A minibinder against mouse Ufm1-specific protease 1

The surface that this binder covered on mouse Ufm1-specific protease 1 was made of a helix, neighbouring strands and the loops around them. It offered exposed nonpolar side chains mixed with polar and charged ones. The binder was a helical miniprotein of 92 residues.

The target sequence was: MTAALPSTLELLKDVHLGLPVPCHDPARLALLSGHYLYYHYGCDGLDDRGWGCGYRTLQTLCSWPGGQSSGVPGLPALQGALEAMGDKPPGFRGSRNWIGCVEASLCLEHFGGPQGRLCHLPRGVGLRGEEERLYSHFTTGGGPVMVGGDADAQSKALLGICEGPGSEVYVLILDPHYWGTPKNRCELQAAGWVGWQKVKSVFDSNSFYNLCFTRNL

The starting binder was: LDKYGRRRVAYLEQMDKLKDPNDMLDYFLKILKDAKGELTKDDFDFLLLRREVIKEDYETGKNKDAQKIKDQLKYLIKQMMIFVKQQDKDLQ

Predicted starting complex, target first:
């Protein structure tokens, strides 16, 4: 049987390559190993602005470590899996409802992609206790880390961690909220869709966050 | 669905039946305490803290919306069961 394949945009791979680190000769630097594709709003023809960033971040996680789109589930498939495992009620598939790190963790297990591990970031402590975990994760072959807040649909991925100017800790952020057709890595980097940001600028110490770490098995 | 997933669904169904936020808060605390031996100290303490924040918001009047409280506690149930499964795998 032949069925028409859906149109998809060709996705950019490893969009962080070529970014300068925030500090000359940083005392510590750790980046993900392996390859990924940059999933973002509308990249497969579905207009998911305002609700899709969790799904797109999860798709980026699913593309790691090979940087391949084959086997990466689409949004309806992710939603259907959540229904099938009793996480979401019937009618969730096809909805415009967002997801976070809990759902991402369940989906990674369901589809057999990289192994996901759910962790939490306690209020008031910030990322301080998790800095060593992030360094260890990235130096031992770990993949992208999904970040999500409690009530915030601003999902994103961490690709690395380093010490920057003033001994400030920086994380490498991959932002899925891009709308358009990116030409190359340089365009995304110049516009800030992938870049190093201070931990204090990204994580509000008064908020709870969840992290979903990925690791190759 | 494995045993952790069935347990998650059962807890979510029971929470759905409750109407009084005090009953919701008490139910979550009960199942969290029942799961204590299946959680790391850090995960148990985190879930307890999250429940205490919800309770404080309810008692001080910052949030009296029963459905919002239920949704928050259901989210914690899901986190709890993921953490339970993660620790079980770590110990094997």
């Amino acid at each position: 049987m032949t069925a028409a394949l859906p149109s998809t945009l060709e996705l950019l791979k490893d969009v962080h390559l070529g970014l300068p680190v925030p500090c000359h000769d940083p005392a510590r630097l750790a980046l993900l190993s392996g390859h990924y594709l940059y999933y973002h709003y509308g990249c497969d023809g579905l207009d998911d602005r305002g609700w899709g960033c969790g799904y797109r971040t999860l798709q980026t996680l699913c593309s790691w470590p090979g940087g391949q789109s084959s086997g990466v589930p689409g949004l309806p498939a992710l939603q259907g899996a959540l229904e099938a495992m009793g996480d979401k009620p019937p009618g969730f598939r096809g909805s415009r409802n967002w997801i976070g790190c809990v759902e991402a963790s369940l989906c990674l297990e369901h589809f057999g992609g990289p192994q996901g591990r759910l962790c939490h970031l306690p209020r008031g402590v910030g990322l301080r206790g998790e800095e060593e975990r992030l360094y260890s994760h990235f130096t031992t072959g770990g993949g992208p880390v999904m970040v999500g807040g409690d009530a915030d649909a601003q999902s994103k991925a961490l690709l690395g961690i380093c010490e920057g100017p003033g001994s400030e800790v920086y994380v490498l952020i991959l932002d899925p909220h891009y709308w358009g057709t990116p030409k190359n890595r340089c365009e995304l980097q110049a516009a800030g869709w992938v870049g190093w940001q201070k931990v204090k600028s990204v994580f509000d110490s008064n908020s709870f966050y969840n992290l979903c770490f990925t690791r190759n098995l | 669905l494995d045993k952790y997933g069935r347990r998650r669904v059962a807890y979510l169904e029971q929470m759905d039946k409750l109407k009084d936020p005090n009953d919701m808060l008490d139910y979550f605390l009960k199942i969290l305490k029942d799961a204590k031996g299946e959680l790391t100290k850090d995960d148990f303490d985190f879930l307890l803290l999250r429940r205490e924040v919800i309770k404080e918001d309810y008692e001080t009047g910052k949030n009296k919306d029963a459905q919002k409280i239920k949704d928050q506690l259901k989210y914690l149930i899901k986190q709890m069961m993921i953490f339970v499964k993660q620790q079980d795998k770590d110990l094997q």

All structures and binding outcomes here were computed, and none was measured.

At the start, the binder's fourth helix lay across target V102, L106 and L118, its third helix met target H120, D150 and F208, and its N-terminal region reached the loop holding target M85. Each trial introduced a set of mutations into the incumbent, meaning the best design up to that point, and was compared with it.

Trial 1 combined L49V/Y75T/I82Y. Binder L49, in the third helix, rested against target F208. In the fourth helix, Y75 touched target V102 and hydrogen-bonded to N210, while I82 nestled among target V102, L106 and L118. Predicted affinity decreased sharply, and the starting design remained the incumbent. The variant could not be placed reliably on the target. A tyrosine may have been too bulky for the nonpolar patch under position 82, but the other mutations could also have contributed.

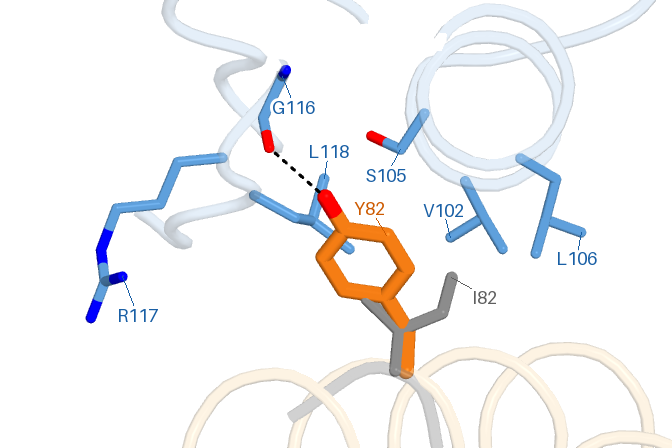
Binder mutation I82Y is shown with the old side chain in gray, the new one in orange, and target residues including V102, L106 and L118 in blue. The close-ups each come from a single predicted structure, whose polar contacts are dashed; the description keeps to bonds found in a majority of the models.

Trial 2 made F46Y/Q87H. Binder F46, in the third helix, leaned on target H120 and F208, and Q87, in the fourth, had no lasting contact with the target. This variant was predicted to bind more tightly and became the incumbent. The tyrosine kept the same partners and the histidine found none, so the contacts did not explain the gain.

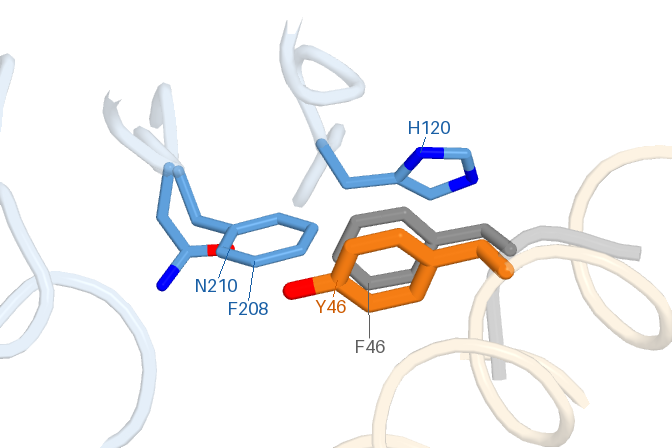
Binder mutation F46Y is shown beside target H120, F208 and N210.

Trial 3 brought in Y46M/Y75E/Q79N. Binder Y46 lay against target H120 and F208, while Y75 and Q79, a turn apart on the fourth helix, each touched target V102 and hydrogen-bonded to N210. The result was a large decrease in predicted affinity, and the mutations were dropped. M46 met target H120 and P122, N79 turned to H120, and E75 sat near target E103. Binder R50 gained a hydrogen bond to target H120 as binder D43 lost its own, and binder L49 left target F208. Repulsion between the glutamates and poorer coverage of V102 and F208 were both plausible causes.

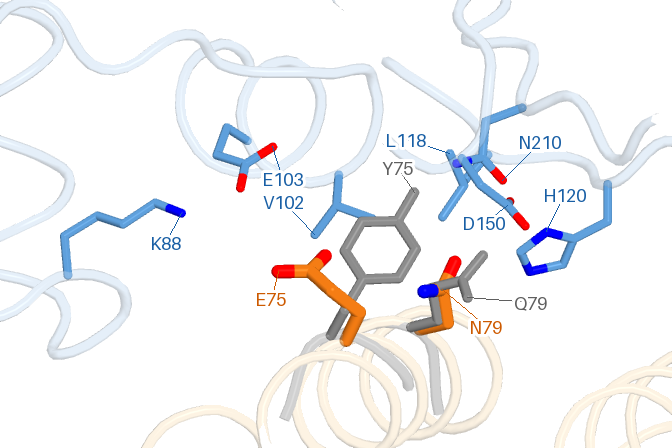
Binder mutations Y75E/Q79N are shown with target residues including V102, E103, H120 and N210.

Trial 4 paired L1Y/R50H. Binder L1, in the N-terminal loop, touched target M85, and R50, in the third helix, formed a salt bridge with target D150 while lying along F208. The variant was predicted to bind far more weakly, so the incumbent stood. No trustworthy bound arrangement emerged. Histidine is shorter than arginine and mostly uncharged, so it may have forfeited the salt bridge, though its effect could not be separated from that of L1Y.

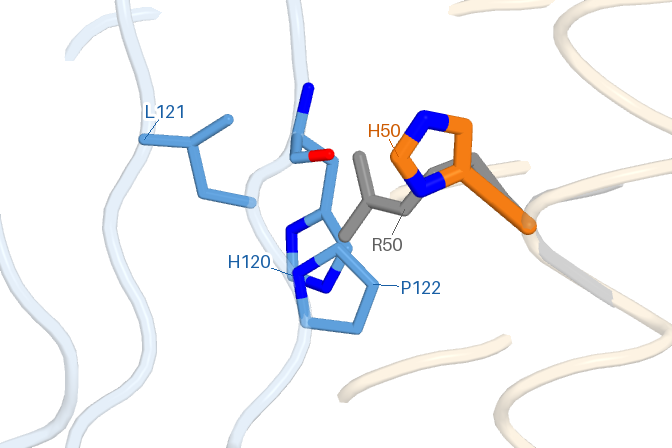
Binder mutation R50H is shown near target H120, L121 and P122, with the old binder superimposed on the new pose.

Trial 5 tested L1M/Y75H. Binder L1 sat against target M85, and Y75 engaged target V102 and N210. Predicted affinity was essentially unchanged, and the incumbent was kept. M1 still touched M85, and H75 still covered V102 while hydrogen-bonding to target D150. Elsewhere, binder V53 reached target R123 and binder L49 lost target F208. Position 75 apparently could do without tyrosine and its bond to N210.

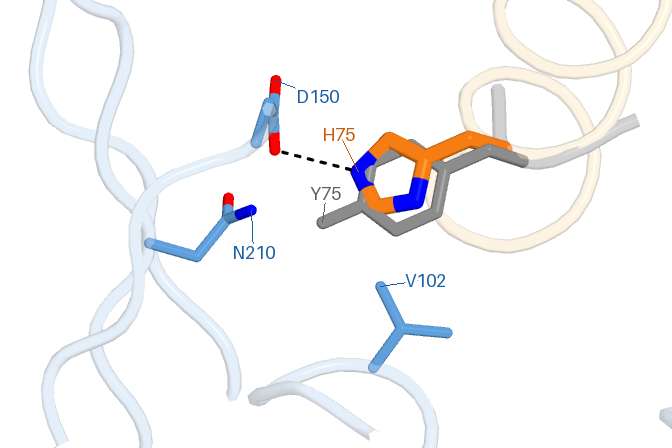
Binder mutation Y75H is shown with target V102, D150 and N210.

Trial 6 made Y46F/R50K/K78S. Binder Y46 touched target H120 and F208, and R50 met target D150 and F208. K78, in the fourth helix, contacted target V102 and held D87 through a salt bridge and a bond to its backbone, but also lay near target K88. Predicted affinity increased, giving a new incumbent that retained Q87H and had phenylalanine back at 46. F46 and K50 preserved their predecessors' contacts, and S78 hydrogen-bonded to D87. Binder Y75 now touched target E103, and binder Q79 reached target L118. Serine may have relieved repulsion from K88 and let the helix settle, although no mutation was tested alone.

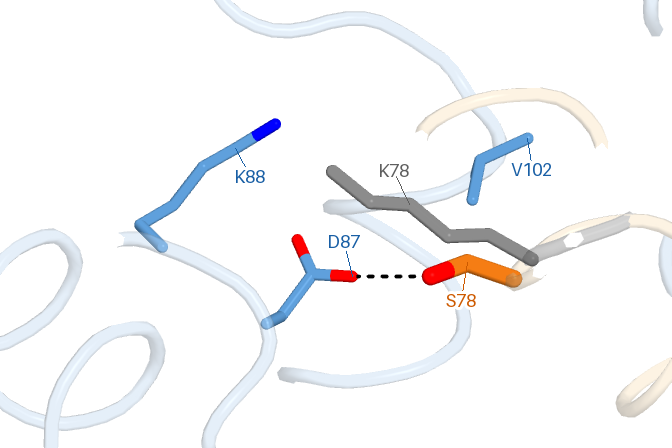
Binder mutation K78S is shown with target D87, K88 and V102.

Trial 7 spread R8L/V53Q/K85N over the first, third and fourth helices. Binder R8 hydrogen-bonded to the backbone of target M85, V53 rested on target F208, and K85 paired with target E109. Predicted affinity fell steeply, and the incumbent stayed. The modelled placement was too uncertain for contacts to be read. Leucine cannot make arginine's side-chain hydrogen bond, asparagine lacks lysine's charge, and glutamine is more polar than valine, so any of the mutations might have hurt.

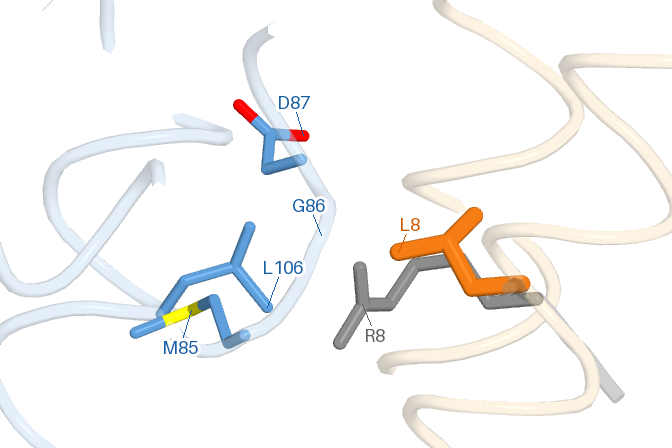
Binder mutation R8L is shown with target M85, G86, D87 and L106.

Trial 8 introduced L1F/Q86Y/K89Q. Binder L1 touched target M85. Late in the fourth helix, Q86 lay over target R117 and L118 and hydrogen-bonded to the L118 backbone, while K89 only grazed target Q115. The variant was predicted to bind more weakly and was set aside. F1 and Y86 kept the earlier contacts, and Q89 had no stable partner. Binder F46 and Y75 gained target P122 and D152 respectively, but binder I82 lost target V102. Perhaps the larger ring at 86 disturbed the seating of the helix.

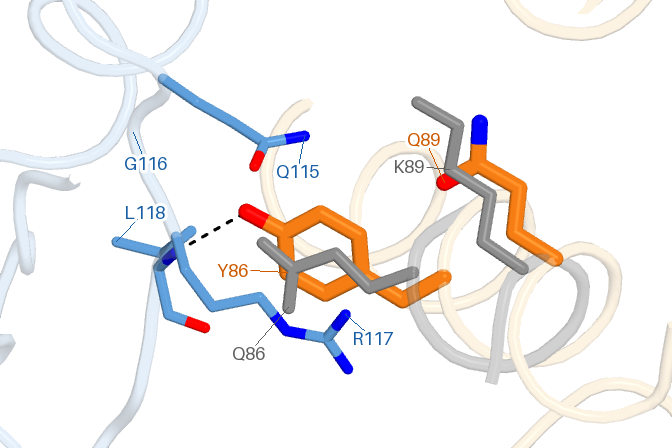
Binder mutations Q86Y/K89Q are shown along target Q115, G116, R117 and L118.

Trial 9 applied D43T/F83V. Binder D43, in the third helix, hydrogen-bonded to target H120, and F83, in the fourth, covered target L118 and H120. Predicted affinity decreased, leaving the incumbent in place. T43 touched H120 without the hydrogen bond, and V83 scarcely reached L118. Binder F46 picked up target L121 and P122, but that seemingly did not make up for the looser fit against the strand.

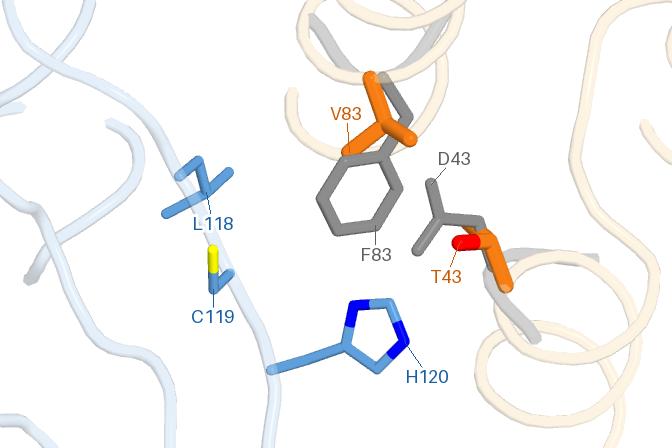
Binder mutations D43T/F83V are shown with target L118, C119 and H120.

Trial 10 made R6K/D42S. Binder R6, in the first helix, had no persistent target contact, and D42, in the third, just brushed target H120. The variant was predicted to bind about as tightly as the incumbent and was not carried forward. K6 remained unengaged, and S42 hydrogen-bonded to H120. Such a bond may be worth little when it merely replaces one to water.

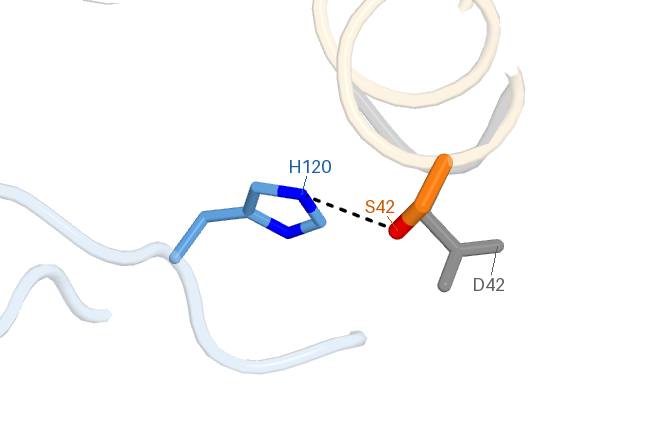
Binder mutation D42S is shown next to target H120.

Trial 11 tested R8K/Q86W. Binder R8 bonded to the backbone of target M85, and Q86 to that of target L118 while lying across R117 and L118. Weaker binding was predicted, and the incumbent held. K8 switched to a salt bridge with target D87, W86 spread over target G116, R117 and L118, and binder Y75 gained a bond to the backbone of target C101. The original backbone hydrogen bonds were gone, which may have mattered. Since Y86 had kept its bond in a variant that also fell behind, aromatic bulk at 86 was another candidate.

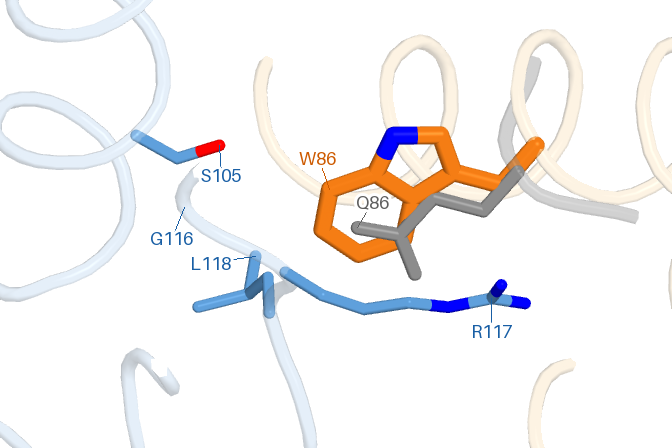
Binder mutation Q86W is shown with target S105, G116, R117 and L118.

Trial 12 combined L12K/F83W. Binder L12, in the first helix, made glancing contact with target G86 and D87, and F83 sat on target L118 and H120. Predicted affinity decreased, and neither mutation was kept. K12 formed a salt bridge with D87 and bonded to its backbone. W83 covered target L118, C119 and H120 and bonded to the L118 backbone, while binder D42 and Y75 gained hydrogen bonds to target H120 and D152 respectively. These added contacts did not account for the loss.

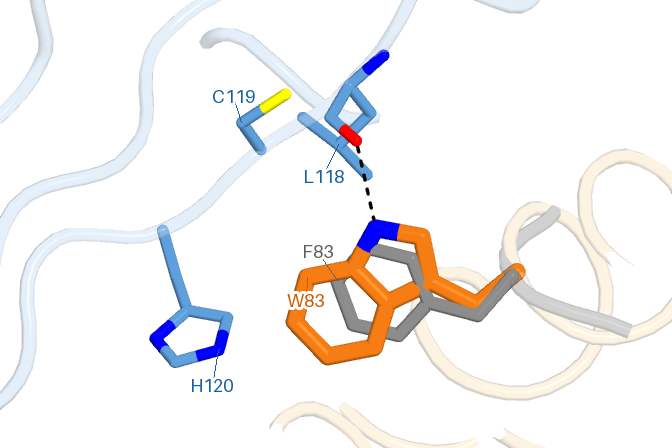
Binder mutation F83W is shown against target L118, C119 and H120.

Trial 13 made D42S/L49A/Y75N. Binder D42 skimmed target H120, L49 rested on target F208, and Y75 touched target V102 and E103 and bonded to the V102 backbone. The variant was predicted to bind slightly more tightly and became the incumbent. S42 hydrogen-bonded to H120 through both side chain and backbone, A49 still reached F208, and N75 stayed on V102 while bonding to E103. The new polar contacts may have helped, though D42S had brought no evident gain alongside R6K.

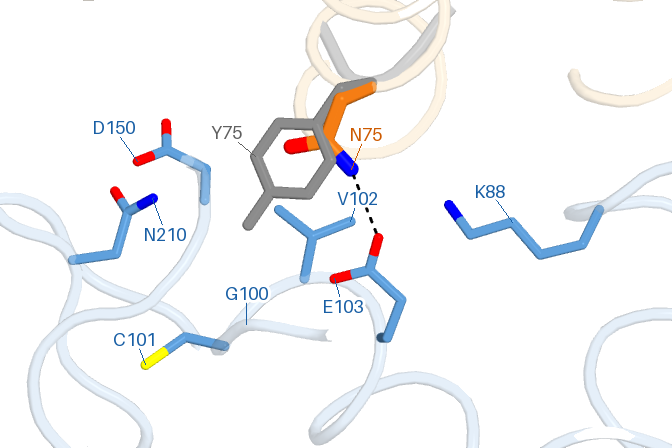
Binder mutation Y75N is shown with target residues including V102, E103 and N210.

Trial 14 introduced S78Y/Q79W in the fourth helix. Binder S78 hydrogen-bonded to target D87, and Q79 lay against target V102 and L118 while bonding to N210. Predicted affinity decreased greatly, and the incumbent was retained. The variant had no dependable position on the target. Adjacent large rings probably crowded a closely fitting stretch of the helix.

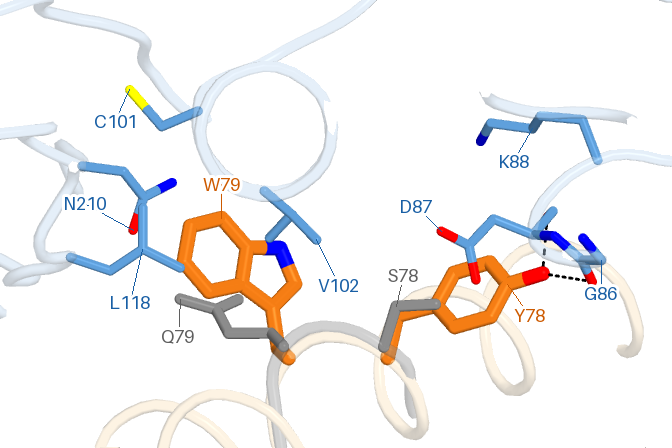
Binder mutations S78Y/Q79W are shown with target residues including D87, V102, L118 and N210.

The best design overall came from trial 13 and differed from the start by D42S/L49A/R50K/Y75N/K78S/Q87H. It was predicted to bind far more tightly than the starting binder, and its interface was modelled with confidence.

Its sequence was: LDKYGRRRVAYLEQMDKLKDPNDMLDYFLKILKDAKGELTKSDFDFLLAKREVIKEDYETGKNKDAQKIKDQLKNLISQMMIFVKQHDKDLQ

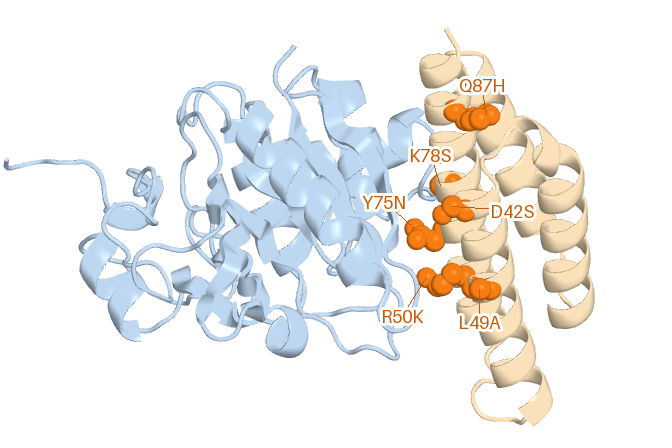
The whole final complex is shown with the target in pale blue, the binder in pale orange, and side chains that differ from the start as orange spheres.

So what did this target want? Mutations always came in groups, so the preferences at single positions remained inferences. The predictions favored a nonpolar centre, with binder I82 on target V102, L106 and L118, binder F83 on target L118 and H120, and phenylalanine or tyrosine at binder position 46 against target H120 and F208. Around it they favored binder glutamines at 79 and 86 bonding to target N210 and the L118 backbone, a long positive side chain at 50 for target D150, and binder D43 for target H120. Binder R8 and K85 held the edge at target M85 and E109. Small polar residues suited binder positions 42, 75 and 78, and alanine sufficed at 49.

The predictions disfavored variants with large rings at binder positions 78, 79, 82 or 86, valine or tryptophan at 83, histidine at 50, or a negative charge at 75 beside target E103.